# Designing a minibinder against a DUF5063 protein

The target is a DUF5063 domain-containing protein from Bacteroidales, possibly just one domain of it.

Target sequence: MSKITKGSIEFLTVAIEFCKFIEQCSLHQKDFLDKISKLLPLLYLKASMAETGEPVYDSEPEKFVDEFSYNEIKENISNILGDKDQYLTAIHPDIALSDSVIAASISEDLADVYQAAKDFVESAKIGDENLLNDALIVCINDFKSYWGTRLLSAELAIHQIITSTDDDTDEPIITSKPAL

Starting 63-residue binder: MRDDDDDEYERRFARLADALAELRGLDPEEAESFRRIYEAVARLMRENDVDLDIFFELLEILA

The predicted pose of the binder on its target:
């Protein structure tokens, strides 16, 4: 049975804006980090509040993001972040089997979130409420099993960048300190 | 009366969607596509009695 609620509609709205931000972002690194750090918690919250019903159609919803589009998104984010893109994490699907951390990348995390959100957004453009319902179920199941974790891992890494950068002053040192 | 409320809701929605599109500097083709998806969202919001608060949050983040 189709179930479209306030939570699902708000999730769709945030997903649209997240996808557009990612697709068309040419911001300087600091501005990118400032905005994405706020978008990700909002997307997470709305995904967690999106209630799902039962599938209406027998067929699986269409996927829209291909490898080329995925890689373009990832590369753009990687270029914005530069040497801040890679980080170490203990929060990864394989970490429950290990005592170690692993290398991860914010650009890959965000590209994974984008892929899930974009497939849902493109289904919404079709205008069939039953298809929207079925696409939401796929998206939210994937949120619970995969991209929700990727989103939170990226947000933690981004937060650490922002708070480290805030420790460093942007102001030049203008003291008359002896050079020796 | 209710027709007046619906008309005001639609005008507020249109202004919010246009504000978001302008923040992104969309070309005419992109702006038309963007407007079409938000027309679908407006219908869903109106049919399900969903307020516009989420748009104000997004504008604050993206401005």
């Amino acid at each position: 049975m189709s179930k479209i609620t306030k939570g699902s509609i708000e999730f769709l709205t945030v997903a649209i804006e997240f996808c557009k931000f990612i697709e068309q972002c040419s911001l300087h690194q600091k501005d990118f980090l400032d905005k994405i750090s706020k978008l990700l918690p909002l997307l997470y919250l709305k995904a967690s509040m999106a209630e799902t019903g039962e599938p209406v159609y027998d067929s699986e919803p269409e996927k829209f993001v291909d490898e080329f589009s995925y890689n373009e998104i990832k590369e753009n984010i990687s270029n914005i972040l530069g040497d801040k893109d890679q980080y170490l994490t203990a929060i990864h699907p394989d970490i429950a089997l290990s005592d170690s951390v692993i290398a991860a990348s914010i650009s890959e995390d965000l590209a994974d979130v984008y892929q899930a959100a974009k497939d849902f957004v493109e289904s919404a453009k079709i205008g069939d409420e039953n298809l929207l319902n079925d696409a939401l179920i796929v998206c939210i199941n994937d949120f619970k099993s995969y991209w929700g974790t990727r989103l939170l891992s990226a947000e933690l890494a981004i937060h650490q960048i922002i708070t480290s950068t805030d420790d460093d002053t942007d102001e030049p040192i203008i003291t008359s300190k002896p050079a020796l | 009366m209710r027709d007046d409320d619906d008309d005001e809701y639609e005008r507020r929605f249109a202004r919010l969607a246009d504000a978001l599109a302008e923040l992104r500097g969309l070309d005419p083709e992109e702006a038309e596509s963007f407007r079409r998806i938000y027309e679908a969202v407006a219908r869903l919001m109106r049919e399900n009695d969903v307020d516009l608060d989420i748009f104000f949050e997004l504008l604050e983040i993206l401005a």

The site is mostly helical. It combines nonpolar target residues, including Ile9, Leu12, Ile16, Phe21, Leu39 and Leu42, with charged ones such as Glu17, Lys20 and Lys125. All structures and outcomes here are computed, not measured. Each trial mutates the working design, the best binder so far, and is compared with it.

## Ile37→Trp/Val50→Asp

What do these two binder mutations do? The design ranks far worse, with no reliable binding pose. Ile37 in helix 2 originally touches the target's Ile16 and Lys125, and loop residue Val50 touches its Lys6. Added bulk or added charge could be responsible.

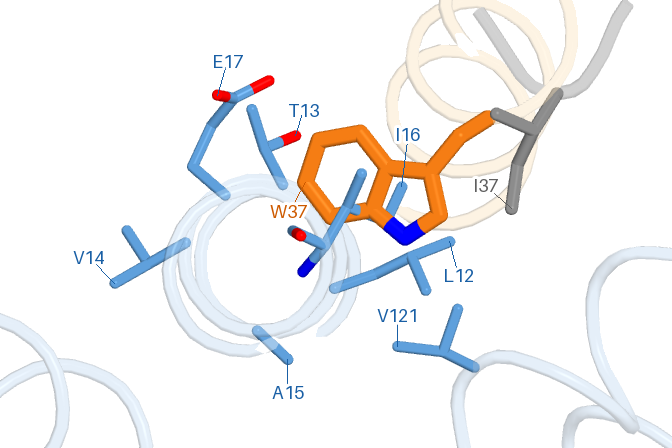
Ile37→Trp overlaid on the earlier pose near Leu12, Ile16 and Val121, with the old side chain gray, the new one orange and target residues blue. Dashes in these pictures mark polar contacts in a single prediction; some don't hold up in repeat predictions, and the text doesn't count them.

## Val41→Leu/Ile61→Thr

How does this pair fare? Computed binding drops sharply, and the pose becomes uncertain. Val41 in helix 2 normally meets the target's Leu12, while Ile61 in helix 3 meets its Lys38 and Leu39. Leucine may crowd the first spot, or polar threonine may cover the second poorly.

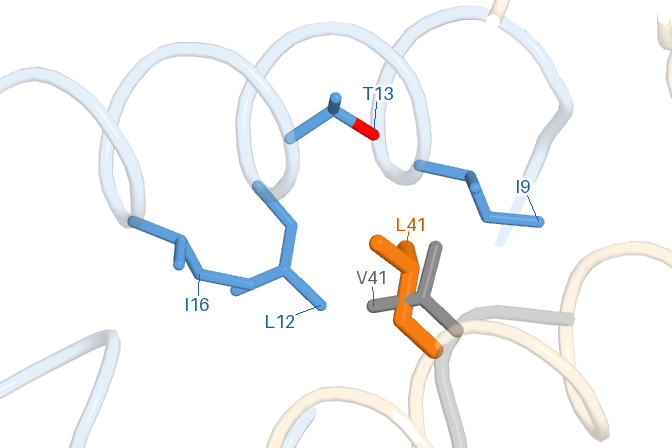
Val41→Leu near the target's Ile9, Leu12 and Ile16.

## Leu58→Trp

What happens with tryptophan here in helix 3? The predicted loss is large, leaving no dependable pose. Leu58 fits against the target's Thr13, Glu17 and Leu42, a space probably too tight for a double ring.

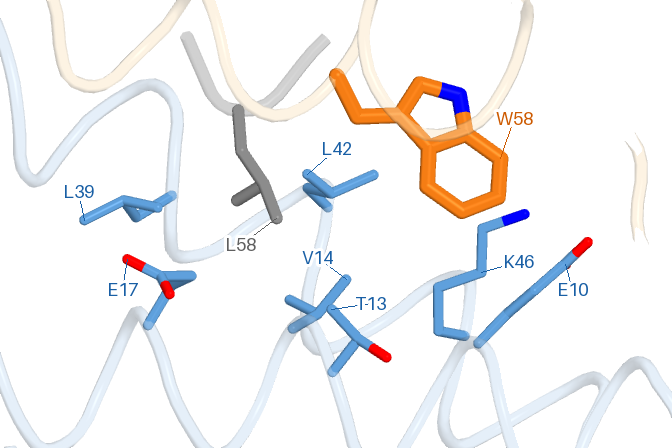
Leu58→Trp among the target's Thr13, Glu17 and Leu42.

## Arg24→Leu/Tyr38→Trp

How do these substitutions compare? They rank much worse. In helix 1, Leu24 keeps contact with the target's Lys20 but loses arginine's salt bridge and hydrogen bond to Glu17. In helix 2, Trp38 reaches the target's Thr13 but gives up tyrosine's hydrogen bond to Glu17. The binder's Asp51 also loses its salt bridge to Lys6. Together, the missing polar contacts may explain the result.

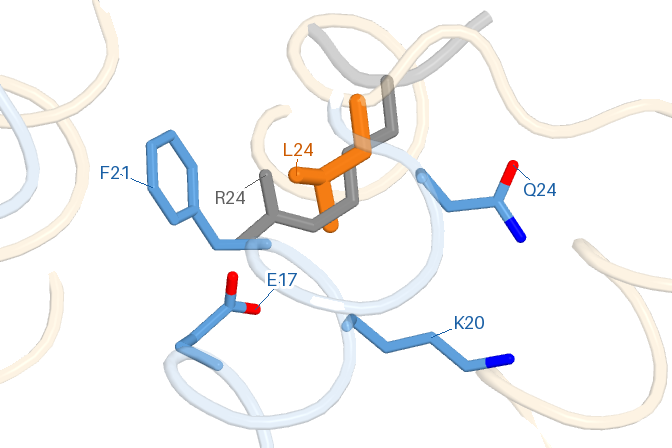
Arg24→Leu beside the target's Glu17 and Lys20.

## Leu44→Lys

What does a positive charge do here in helix 2? Computed binding falls steeply, and no pose is convincing. Leu44 rests on the target's Ile9, a nonpolar surface that probably cannot compensate for taking lysine's charge out of water.

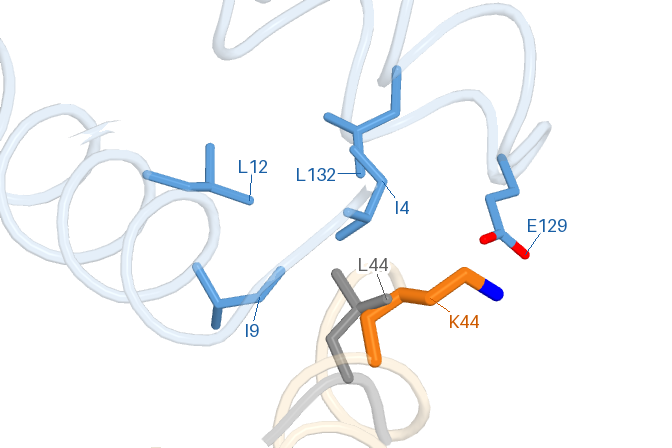
Leu44→Lys near the target's Ile9, Leu12 and Glu129.

## Val41→Thr/Ile61→Trp

What about different replacements at these two positions? The design ranks far worse and cannot be placed confidently. Threonine would bring a hydroxyl toward the target's Leu12, and tryptophan a large ring toward its Lys38 and Leu39. Either could disrupt the fit.

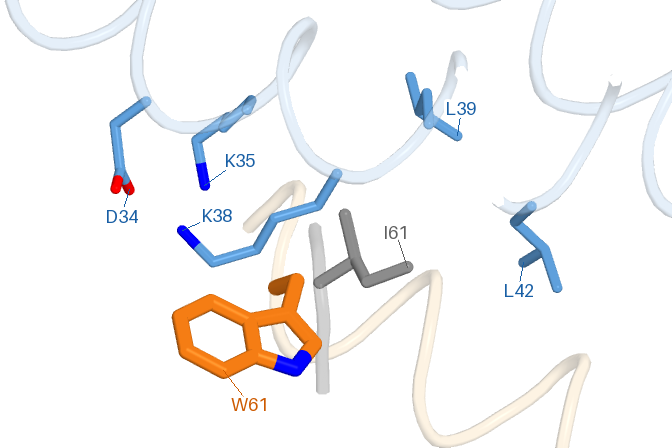
Ile61→Trp near the target's Lys38, Leu39 and Leu42.

## Leu62→Phe

How does a ring at the end of helix 3 perform? It brings a predicted gain and joins the working design. Leu62 touches the target's Phe21, whereas Phe62 also reaches Leu39, plausibly covering this nonpolar patch better. Elsewhere, the binder's Phe34 gains contact with Ile16, and its Arg24 adds a hydrogen bond to the backbone of Lys20, though near that residue's like charge.

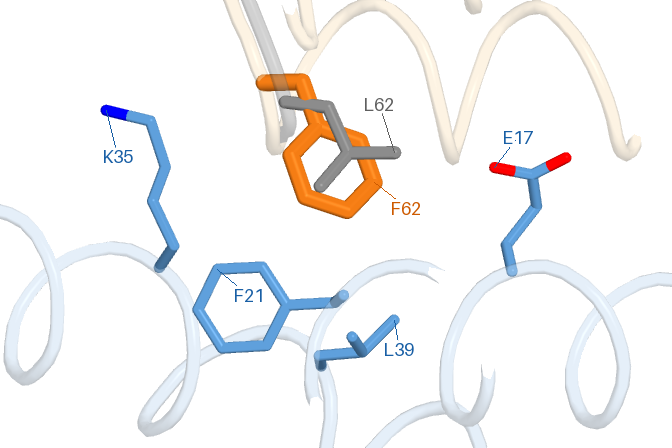
Leu62→Phe beside the target's Phe21 and Leu39.

## Arg24→Tyr/Gly25→Ala

What follows from changing these neighbors? Computed binding goes down a long way. Tyr24 still hydrogen-bonds to the target's Glu17 and touches Lys20, but arginine's salt bridge, backbone hydrogen bonds and Phe21 contact disappear. Position 25 has no lasting target contact in either form, although replacing glycine could strain its loop. The two effects cannot be separated.

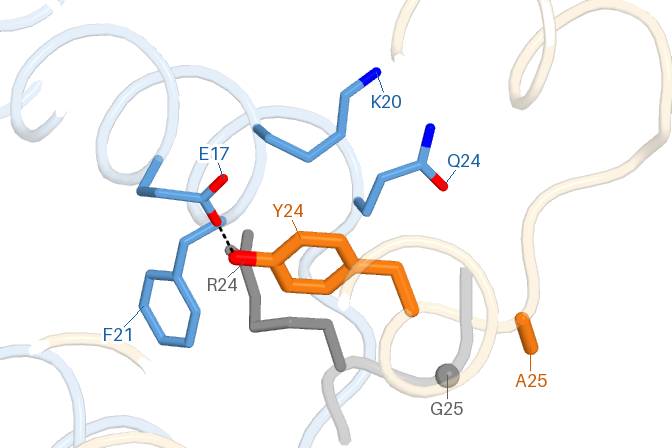
Arg24→Tyr/Gly25→Ala near the target's Glu17, Lys20 and Phe21.

## Ile54→Phe

How does a ring fare earlier in helix 3? It ranks far worse, without a trustworthy pose. Ile54 nestles among the target's Glu10, Thr13, Val14 and Leu42, which likely leave too little room for phenylalanine.

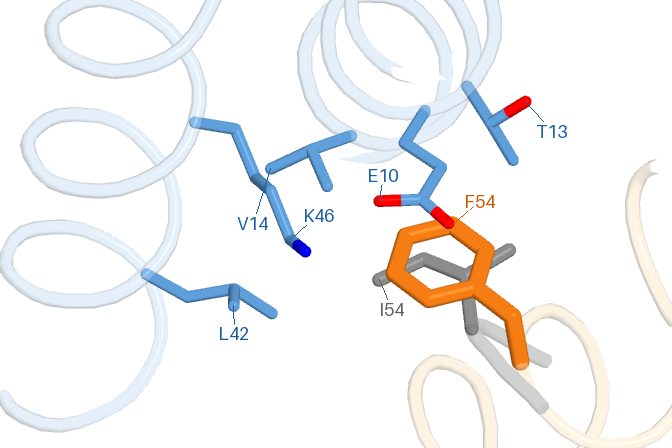
Ile54→Phe among the target's Glu10, Thr13, Val14 and Leu42.

## Leu58→Gln/Phe62→Leu

What does this helix 3 combination do? It causes a large predicted loss and an unresolved pose. Glutamine puts a polar amide where Leu58 meets the target's Glu17 and Leu42, while Leu62 undoes the earlier gain. The starting design holds its pose with Leu62, which suggests glutamine is the main problem.

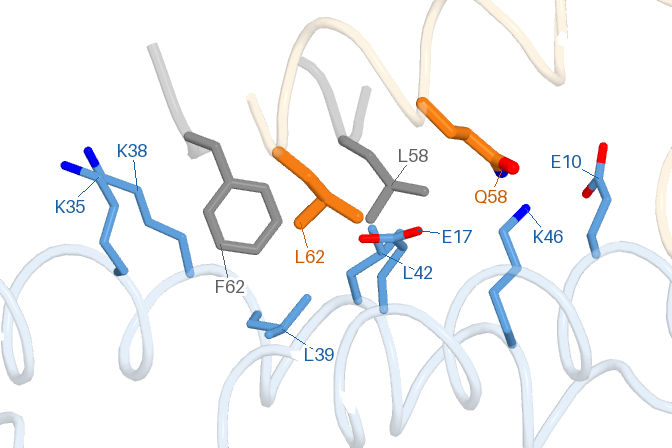
Leu58→Gln/Phe62→Leu overlaid on the earlier pose near the target's Glu17, Leu39 and Leu42.

## Gly25→His/Leu44→Ala

Where does this pair land? It ranks much worse than the working design. Ala44 still touches the target's Ile9, and His25, like glycine, makes no persistent target contact. The contacts offer little explanation, though alanine may cover Ile9 less fully or histidine may disturb the loop.

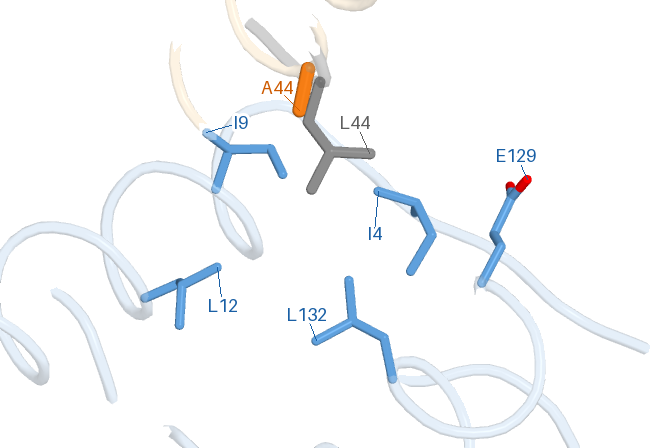
Leu44→Ala near the target's Ile9 and Leu12.

## Leu20→Ile

Does moving a side-chain branch in helix 1 matter? Computed binding goes down. Leu20 lies against the target's Glu17, which Ile20 only grazes, and the binder's Phe34 loses contact with Ile16. Branching next to the backbone seems to loosen the local fit.

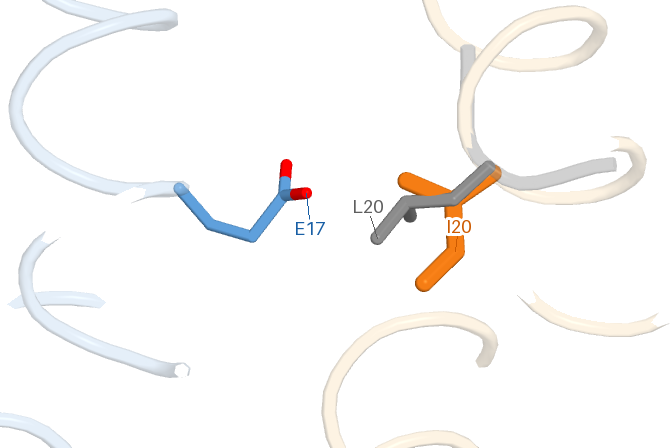
Leu20→Ile beside the target's Glu17.

## Arg24→Glu/Ala40→Gln

What comes of a charge reversal plus an added amide? The pair ranks better, and both mutations enter the working design. Glu24 gives up arginine's bonds to the target's Glu17 and sits near its like charge, but forms a salt bridge with Lys20. In helix 2, where Ala40 has no steady partner, Gln40 leans on the target's Lys125 and hydrogen-bonds to its backbone. Either mutation could supply the gain, which comes despite Phe62 losing contact with Leu39.

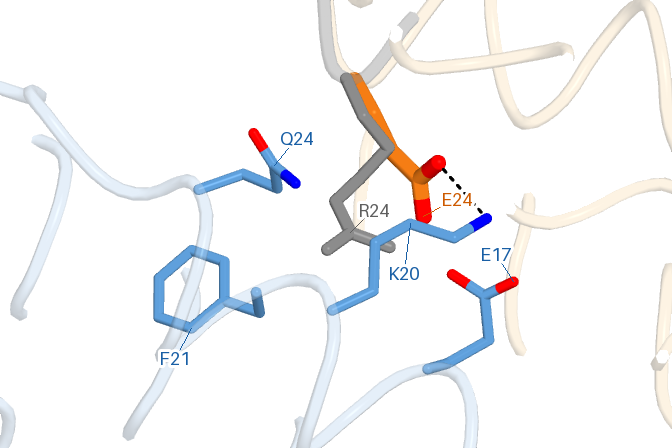
Arg24→Glu beside the target's Glu17 and Lys20.

## Leu44→Thr

How does a small polar residue do here? The predicted loss is severe, with no credible pose. Threonine is shorter and less hydrophobic than leucine, so it probably covers the target's Ile9 poorly. This fits the lysine and alanine trials.

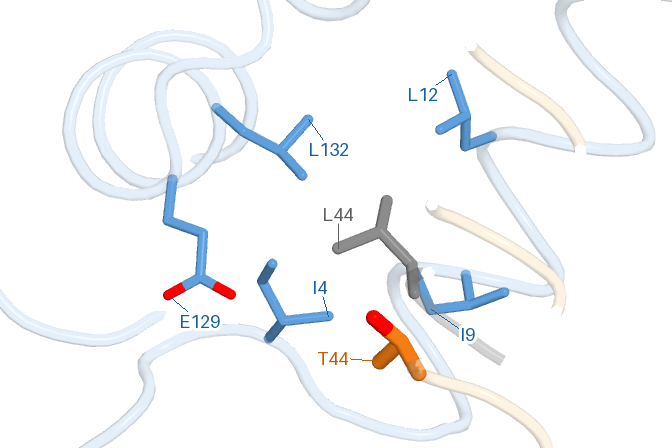
Leu44→Thr near the target's Ile9 and Leu12.

## Ala21→Ser/Ile37→Phe

What is the effect of these two mutations? The design ranks far worse. Phe37 keeps isoleucine's contacts with the target's Ile16, Ala124 and Lys125 and adds Val121. Position 21 in helix 1 stays without a regular partner, but the binder's Leu26 loses contact with Lys20 and Gln24. The ring may shift the binder, or serine may weaken its helix; an extra contact does not guarantee a better fit.

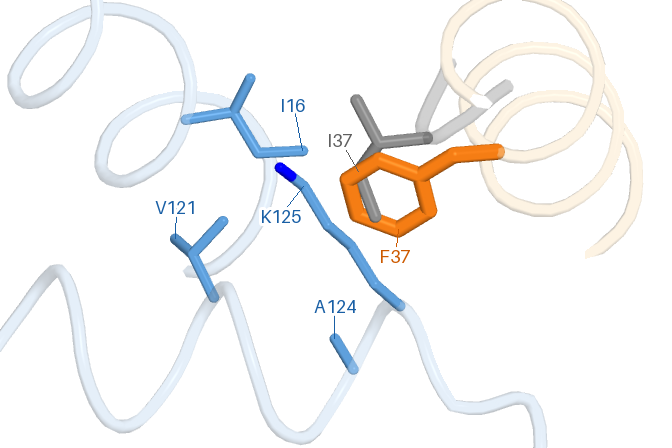
Ile37→Phe among the target's Ile16, Val121, Ala124 and Lys125.

## Val41→Ala

What does trimming this side chain do? It gives a predicted loss. Val41 presses on the target's Leu12, whereas Ala41 merely brushes Ile9, Thr13 and Ile16, probably leaving a gap.

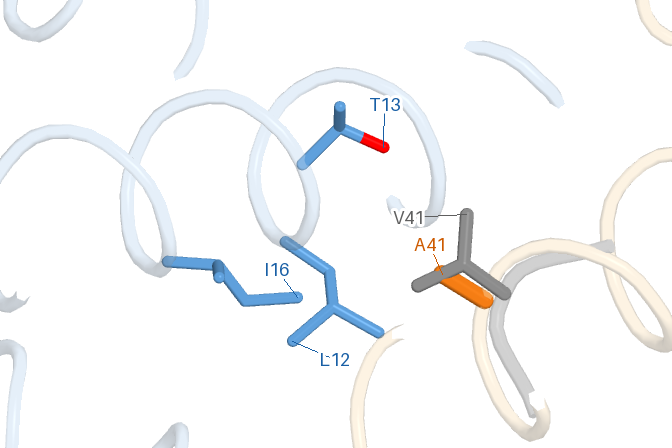
Val41→Ala near the target's Leu12, Thr13 and Ile16.

## The resulting design and what the target wants

The best design carries Arg24→Glu/Ala40→Gln/Leu62→Phe. It ranks far better than the start, with a confidently predicted interface.

Final sequence: MRDDDDDEYERRFARLADALAELEGLDPEEAESFRRIYEQVARLMRENDVDLDIFFELLEIFA

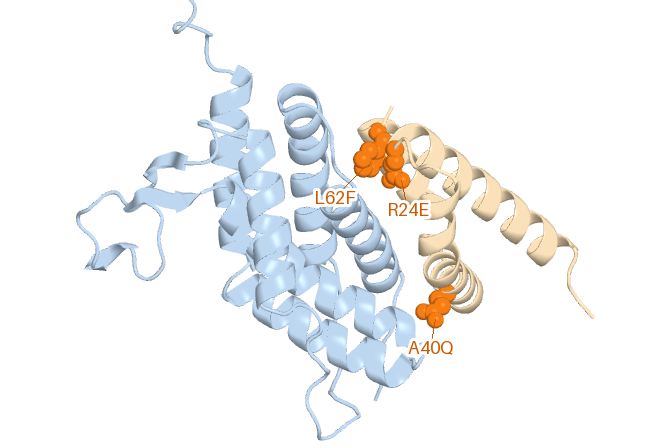
The final complex, with the target pale blue, the binder pale orange and the mutated side chains as orange spheres.

The predictions favor closely fitted aliphatic side chains at the center of the interface. Binder Val41 meets target Leu12, Leu44 covers Ile9, and Ile54 and Leu58 flank Leu42. Leu20 also suits its place against Glu17. Ile37 against Ile16 and Ile61 against Leu39 appear worth keeping, though they are tested only in paired mutations.

Toward the edges, the predictions favor Phe62 against the target's Phe21, and the combination of Glu24 and Gln40, which engage its Lys20 and Lys125. The binder's Tyr38 and Asp51 retain polar contacts with Glu17 and Lys6.

The modelled outcomes argue against large rings at binder positions 54 and 58, charged or small polar residues at 44, and shrinking 41. Replacing Gly25 also accompanies losses, although it is never tested alone.